Nanobody replacements against CTO1 family protein C17G9.12c

The target is CTO1 family protein C17G9.12c from Schizosaccharomyces pombe.

Target sequence: MLYIVDFDETITTYDTIHLLAEAVNKPEEWSVISDKYWQEYLAWREALPHSTTLTSYLPLLGGSRYLEEASIKRIEKSQYFSGLSEGALDNIVQLITLRAGFVEFINALVPDLRVSKTIFHVLSVNWSARVIEQTLLHHTDLTADLLCVHANDFDFDTSTNTTNGRILARNASSLLMNSTDKVREFRRIVQTDAVSSPLNVVYIGDSPTDFGCLQISPISILMRSNQKYYDILSRFEDVQLVDISEFPVQKAVPGKKIIYTCSDWCAIQKAFLA

Starting nanobody, numbered sequentially: EVQLVESGGGLVQPGGSLRLSCAASGFTVSSNYMSWVRQAPGKGLEWIGRIYTSGSTSYNPSLKSLVTISRDNSKNTLYLQMNSLRAEDTATYYCARSPWYRTGSDYWGQGTTVTVSS

Predicted complex (target, then binder):
Amino acid sequence: MLYIVDFDETITTYDTIHLLAEAVNKPEEWSVISDKYWQEYLAWREALPHSTTLTSYLPLLGGSRYLEEASIKRIEKSQYFSGLSEGALDNIVQLITLRAGFVEFINALVPDLRVSKTIFHVLSVNWSARVIEQTLLHHTDLTADLLCVHANDFDFDTSTNTTNGRILARNASSLLMNSTDKVREFRRIVQTDAVSSPLNVVYIGDSPTDFGCLQISPISILMRSNQKYYDILSRFEDVQLVDISEFPVQKAVPGKKIIYTCSDWCAIQKAFLA
Amino acid sequence: EVQLVESGGGLVQPGGSLRLSCAASGFTVSSNYMSWVRQAPGKGLEWIGRIYTSGSTSYNPSLKSLVTISRDNSKNTLYLQMNSLRAEDTATYYCARSPWYRTGSDYWGQGTTVTVSS
């Protein structure tokens, strides 16, 4: 099994990226940046046409890339994330809680990861690949050689050993900002790792940034972090939502993508590792 | 289930005051960026203000003197206090869980209507 997994609200119980902004502790500067994003978001959302299919919805989500780019450019121009130490980033790890069953699930995979019977990747729009890696290494039996994180990361100034205010891609061809970027990197991961081994691919995510990968993955799992995201998918004419306890479905409805659903990692372990 | 339910709208005279409420369930208000947004009839969405996880607030500069956002964490409820109301403040008022990244992650209430009329 090739696992490609979102981080925030899929592995974690809550969105963690706001903890990065809080670690800087400049709330007045942050509000200028964040409020501008929200205002641009409102204009984009107002212009958004109605969609009845996931296939038609995904290009609309992809059209939001300019909002994310503009926000990152404002962040870099302001130098908001300049001056964070490795220790400041590592302290954020202690604030992160993991979704029920994840530690048990990943630790059960470690023997198969060591012999390449299973492969595990994280694919995230998060801004700190370091925080993702440290969270997983600290809380699980994973070692660095068994884990690959595809995300954004802070660049460091070697003279001060602190962040320099830039956000760069890590293990990705360019910044990971939206659903289209995740699909690009999903395909690159699959092309690289599936060439030498006939592994089934599973994508696990929770939010609209995952919807592109949920559409194209052979096995797709929605972690039910938010009823809105479930409701959005459930209304699409080309999607069939199925509880993970029914895996594998014997009969697919023609013209519909099966996306399995669960609330925790215990259900995934029962379906895949029993 | 995630829900945002606005209340407190209605008819108010010019110069009056009104407090809107937004009761949240299925998530913690204090752990999210929360916003008030309004839409006047035939107009676009207008951002009013936002409250951050820290409790700090920011406002649309054109409305800053007229509005105050607050929350009650024990009731998981967001508030909008509006003062010195004018006819142009007639709108549907929404509370939203408002992103600062990840397009499509916003969540909105159904809105409450405020009419400012003599």
């Amino acid at each position: 099994m090739l696992y490609i997994v979102d981080f925030d609200e899929t592995i974690t119980t809550y969105d963690t990226i706001h903890l990065l902004a809080e670690a800087v502790n400049k709330p007045e500067e942050w509000s200028v940046i964040s409020d501008k994003y929200w205002q641009e978001y409102l204009a984009w959302r107002e212009a958004l046409p109605h969609s009845t299919t996931l296939t038609s919805y995904l290009p609309l989500l992809g059209g939001s890339r300019y909002l994310e780019e503009a926000s990152i450019k404002r962040i870099e121009k302001s130098q908001y994330f300049s001056g964070l130490s490795e220790g400041a980033l590592d302290n954020i790890v202690q604030l992160i809680t993991l979704r029920a069953g994840f530690v048990e699930f990943i630790n059960a995979l470690v023997p198969d990861l060591r012999v390449s019977k299973t492969i595990f990747h994280v694919l995230s729009v998060n801004w700190s690949a370091r925080v993702i890696e440290q969270t997983l290494l600290h809380h699980t039996d994973l070692t660095a050689d068994l884990l690959c994180v595809h995300a954004n990361d802070f660049d460091f100034d070697t003279s001060t050993n602190t962040t320099n205010g830039r956000i760069l891609a890590r293990n990705a061809s360019s910044l990971l900002m939206n659903s289209t970027d995740k699909v690009r990197e999903f395909r690159r991961i699959v092309q690289t790792d599936a060439v030498s081994s006939p592994l089934n691919v599973v994508y696990i995510g929770d939010s609209p940034t995952d919807f592109g990968c949920l559409q194209i993955s052979p096995i797709s799992i929605l972690m039910r972090s938010n009823q809105k995201y479930y409701d959005i998918l459930s209304r699409f004419e080309d999607v069939q939502l199925v509880d993970i306890s029914e895996f594998p479905v014997q009969k697919a409805v023609p013209g519909k993508k099966i996306i399995y659903t669960c609330s925790d990692w215990c259900a995934i372990q029962k379906a895949f590792l029993a | 289930e995630v829900q945002l339910v606005e209340s407190g709208g209605g008819l108010v005279q010019p110069g009056g005051s009104l407090r809107l409420s937004c009761a949240a369930s299925g998530f913690t208000v204090s752990s999210n960026y929360m916003s008030w947004v309004r839409q006047a009839p035939g107009k676009g969405l207008e951002w009013i203000g936002r409250i951050y996880t820290s409790g700090s607030t920011s406002y649309n500069p054109s409305l800053k003197s007229l509005v105050t956002i607050s929350r009650d964490n024990s009731k998981n409820t967001l508030y909008l206090q509006m003062n010195s109301l004018r006819a142009e403040d007639t709108a549907t008022y929404y509370c939203a869980r408002s992103p600062w990244y990840r397009t499509g992650s916003d969540y909105w209430g159904q809105g409450t209507t405020v009419t400012v009329s003599s």

All structures and all effects of sequence changes described here are computed predictions, not measurements.

The first mutant has glutamine in place of Pro99 and lysine in place of Tyr101, both in the binder's CDR3. Pro99 rests on target Trp38 and Tyr41, while Tyr101 hydrogen-bonds to Asp15 and touches Ile17 and Val125. The pair is predicted to weaken binding greatly. Gln99 only grazes the target, and Lys101 lies against target Ile17 and Trp127, nonpolar neighbors that probably suit its charge poorly.

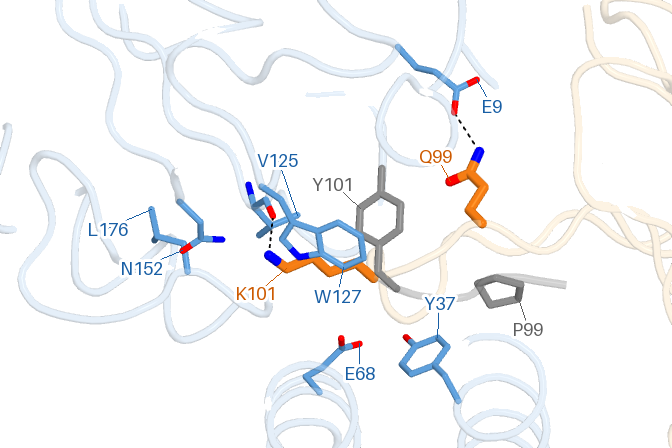
Lys101 and Gln99 with target Val125 and Trp127; old side chains are gray, new ones orange and target residues blue. Throughout, dashed lines are the polar contacts of just the one model drawn; the text goes by what most predictions agree on, which may be fewer bonds.

Glutamine in place of Pro99 is next paired with alanine in place of CDR3 Ser105, whose backbone bonds to target Tyr229. This is predicted to be tolerated, and the parent stays. Ala105 keeps that bond, which needs no hydroxyl, and the proline's packing appears dispensable.

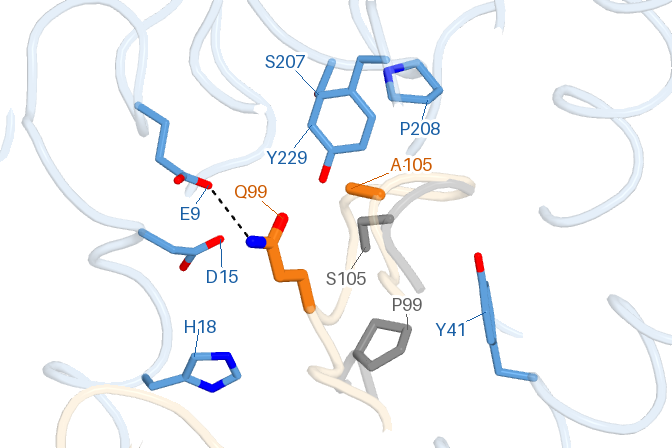
Gln99 and Ala105 with target Asp15, His18 and Tyr229.

Another mutant combines glutamine in place of Pro99 with lysine in place of Ser105, the partner of target Tyr229. Affinity is expected to fall sharply, and no reliable bound arrangement emerges. Only position 105 differs from the previous mutant, suggesting that this version of the loop accommodates lysine poorly.

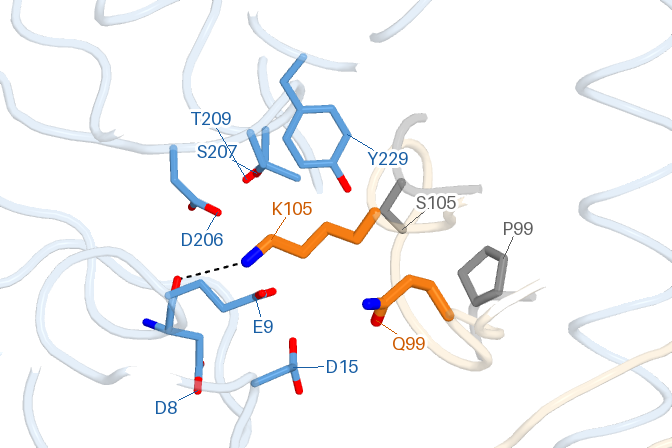
Lys105 and Gln99 with target Glu9, Asp15 and Tyr229.

Glutamine in place of Pro99 now comes with tyrosine in place of Trp100, which touches target Ile17, His18, Trp30 and Trp127. The combination is predicted to boost binding slightly and becomes the parent. Tyr100 retains Trp30 and Trp127, adds Ser34 and Tyr37, and hydrogen-bonds to Ser71, while binder Arg102 gains a salt bridge to target Asp206. These polar links may account for the gain.

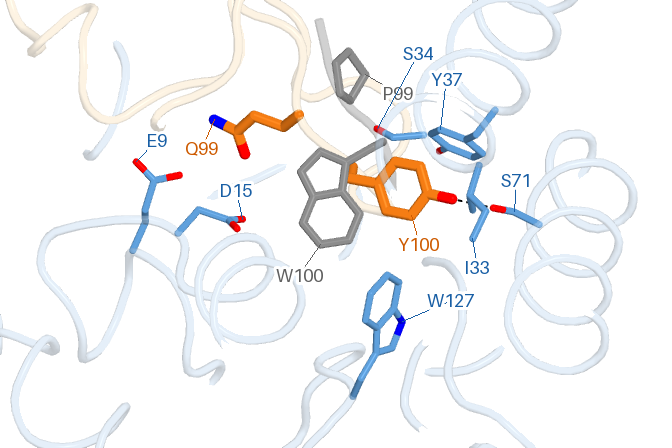
Tyr100 and Gln99 with target Ser34, Tyr37, Ser71 and Trp127.

Tryptophan in place of Tyr100 is tried with methionine in place of Thr103. The threonine sits against target Tyr41 and Trp44 and hydrogen-bonds to Ser64 and Glu68. The mutant is predicted to be very damaging and cannot be placed with confidence. Since Trp100 is tolerated earlier, the likelier cause is methionine, which is longer and lacks a hydroxyl.

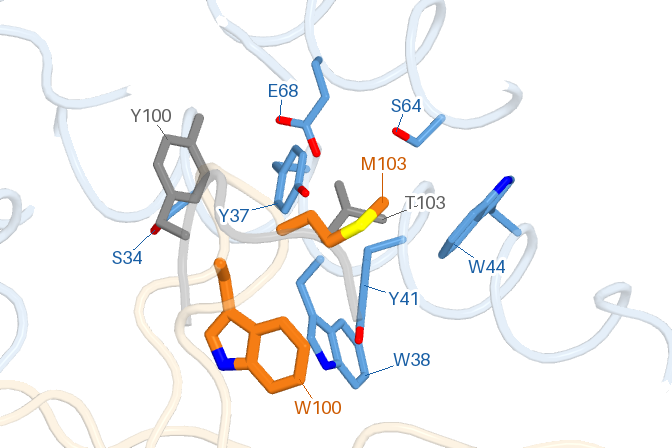
Met103 and Trp100 with target Tyr41, Trp44, Ser64 and Glu68.

In CDR1, histidine goes in place of Ser31, which only brushes target His18. Predicted binding is essentially unchanged, so the serine stays. His31 makes a backbone hydrogen bond to His18, apparently of little value at this peripheral position.

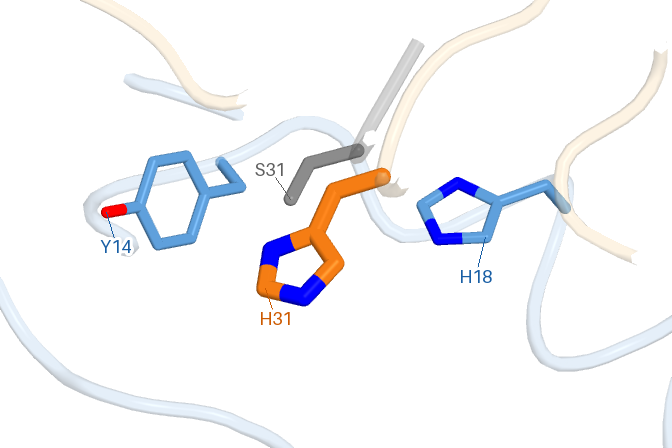
His31 with target Tyr14 and His18.

Histidine in place of CDR1 Ser35 accompanies tryptophan in place of Tyr100. The serine lies against target Trp38 and hydrogen-bonds to it. Together they are expected to reduce affinity severely. There is no dependable complex to inspect, but a histidine ring may crowd Trp38 where serine fits.

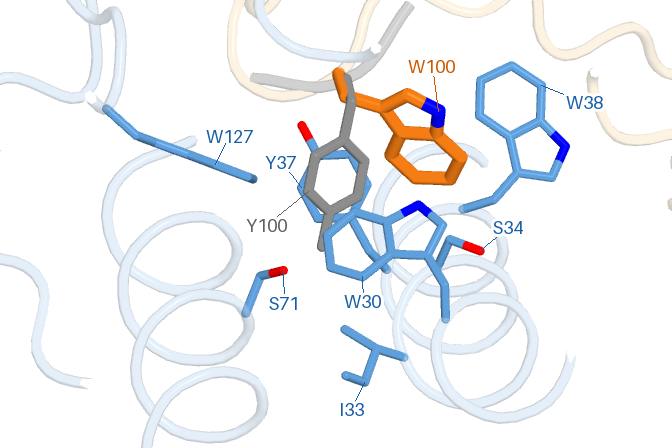
Trp100 with target Trp30, Tyr37, Trp38 and Trp127.

The next mutant has arginine in place of CDR2 Ser56, valine in place of Tyr100 and histidine in place of Arg102. Ser56 grazes target Pro27, Tyr100 lies among Trp30, Tyr37 and Trp127, and Arg102 forms salt bridges with Glu9, Asp15 and Asp206. The set is predicted to strengthen binding slightly and is carried forward. Arg56 meets target Pro27 and pairs with Glu28, His102 bonds to Glu68 and Trp127, and Val100 scarcely reaches Tyr37. The new contacts may offset the lost salt bridges, though no single replacement can be credited.

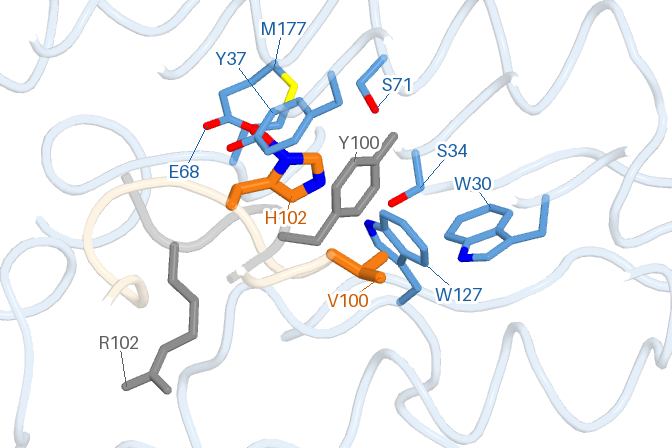
His102 and Val100 with target Tyr37, Glu68 and Trp127.

Valine in place of CDR3 Ser98, which touches target Trp38, is combined with two reversions, tryptophan in place of Val100 and arginine in place of His102. These are predicted to diminish binding greatly. Yet Val98 still meets Trp38, Trp100 packs broadly and Arg102 recovers its salt bridges, so the contacts do not explain the loss.

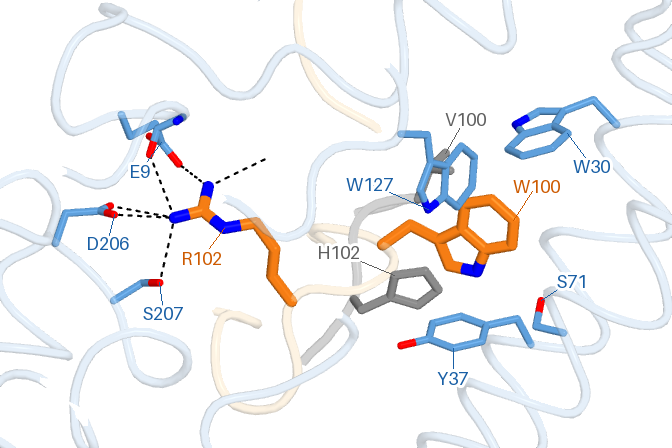
Arg102 and Trp100 with target Glu9, Trp30, Trp127 and Asp206.

Tyrosine in place of Arg97 comes with leucine in place of both Ser98 and Tyr101. Arg97 forms a salt bridge with target Glu9, while the other two touch Trp38 and Ile17, respectively. A large reduction in affinity is expected, and the binder's placement is uncertain. Losing the charge pair or reshaping the base of CDR3 could be responsible.

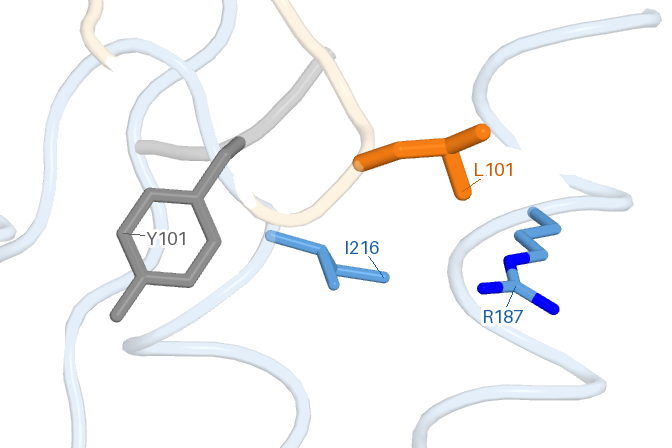
Leu101 with target Arg187 and Ile216, the parent overlaid on the mutant's pose.

Alanine in place of Tyr101, which touches target Ile17, is paired with lysine in place of Ser105, still bonded through its backbone to Tyr229. This mutant is predicted to be advantageous and becomes the parent. Ala101 contacts target Trp127, and Lys105 forms salt bridges with Glu9 and Asp15. In the earlier Lys105 mutant, binder Arg102 may compete for those acids; its absence here, perhaps with room freed by alanine, could explain the different result.

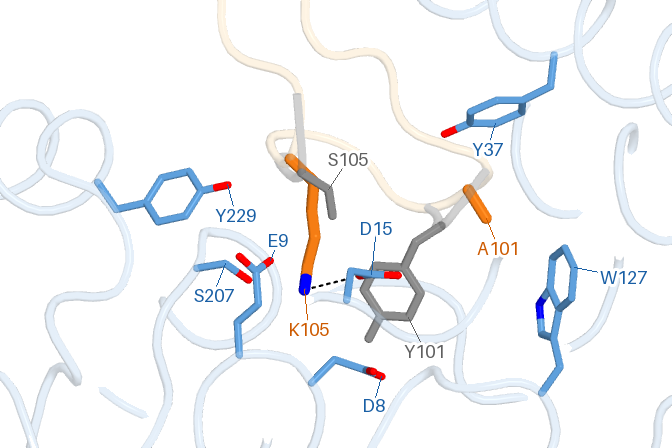
Ala101 and Lys105 with target Glu9, Asp15 and Trp127.

Lysine in place of CDR2 Ser54, which has no consistent partner, joins aspartate in place of Ser98, beside target Trp38. Expected affinity hardly moves, and neither is kept. Lys54 only skims target Asn25 and Asp98 preserves the Trp38 contact, so neither charge seems to find a counterpart.

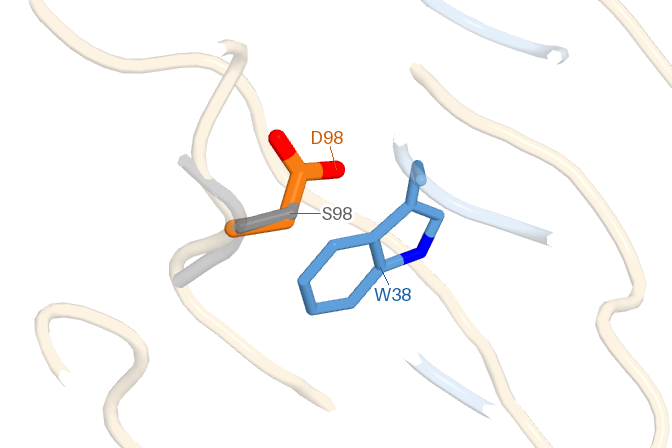
Asp98 with target Trp38.

Phenylalanine goes in place of Ala101, next to target Trp127, and valine in place of His102, which bonds to Tyr37, Glu68 and Val125 and touches Met177. The pair is predicted to be tolerated, leaving the parent unchanged. Phe101 spreads over target Ile17, His18, Trp30 and Trp127, and Val102 meets Val125 and Thr209. Binder Tyr33 loses contacts with target His18, Glu22 and Trp30, possibly canceling the added packing.

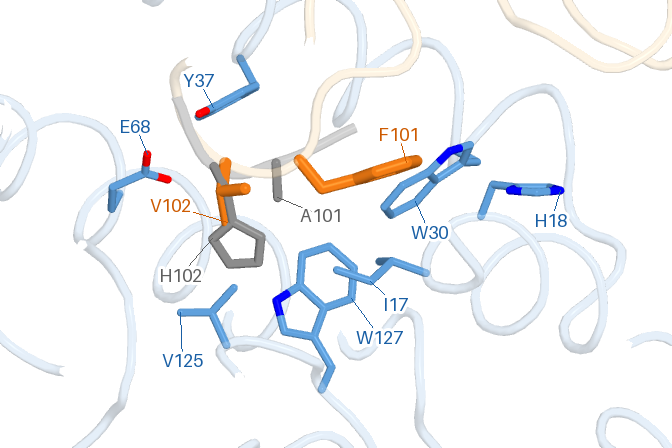
Val102 and Phe101 with target Ile17, His18, Val125 and Trp127.

Threonine in place of CDR2 Arg50 is tried with methionine in place of Ser98. Both old residues touch target Trp38, and Arg50 also bonds to Ser34 and pairs with Asp35. Predicted binding stays level, and the parent is retained. Met98 keeps the Trp38 contact while Thr50 hardly reaches the target, so the salt bridge is either dispensable or compensated.

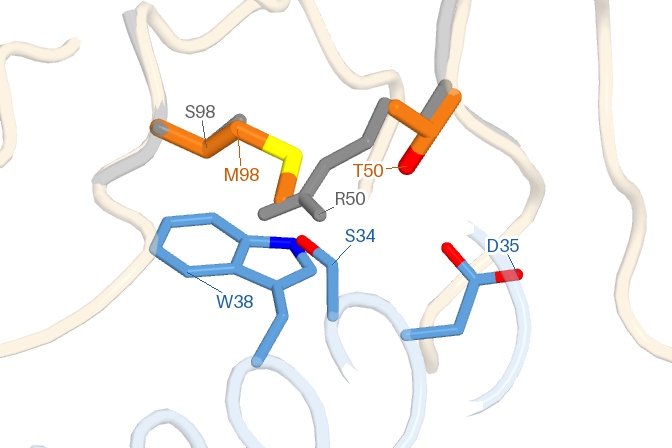
Thr50 and Met98 with target Ser34, Asp35 and Trp38.

The best design carries Arg56, Gln99, Val100, Ala101, His102 and Lys105, which together are predicted to strengthen binding greatly over the start, with a confidently modelled interface.

Final sequence: EVQLVESGGGLVQPGGSLRLSCAASGFTVSSNYMSWVRQAPGKGLEWIGRIYTSGRTSYNPSLKSLVTISRDNSKNTLYLQMNSLRAEDTATYYCARSQVAHTGKDYWGQGTTVTVSS

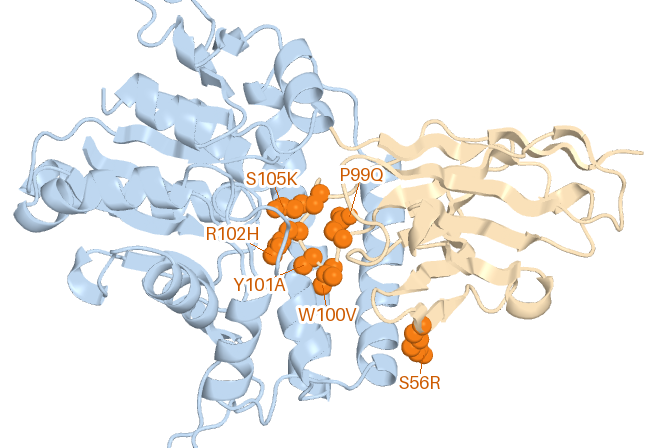
The final complex, with the target pale blue, the binder pale orange and the replaced side chains as orange spheres.

The predictions favor a binder that surrounds target Trp38 with small side chains at Ser35 and Ala96 and the framework aromatics Trp47 and Trp108. Binder Tyr33 and Tyr52 cover target Trp30, compact Thr103 fits against Tyr41 and Trp44, and acidic Asp106 pairs with Arg45 and Lys228. Target Glu9 and Asp15 appear to want a positive partner from either position 102 or 105, with the best result coming from Lys105 alongside His102 and small nonpolar residues at 100 and 101.

The predictions argue against Lys105 together with Arg102, lysine at 101, and probably bulkier residues at 35 or 103, although these readings rest on combined replacements. Position 98 accepts serine, aspartate or methionine, whereas valine and leucine there, like the loss of Arg97, occur only in mutants predicted to bind far more weakly. The replacements tried at peripheral positions 31 and 54 offer no evident gain.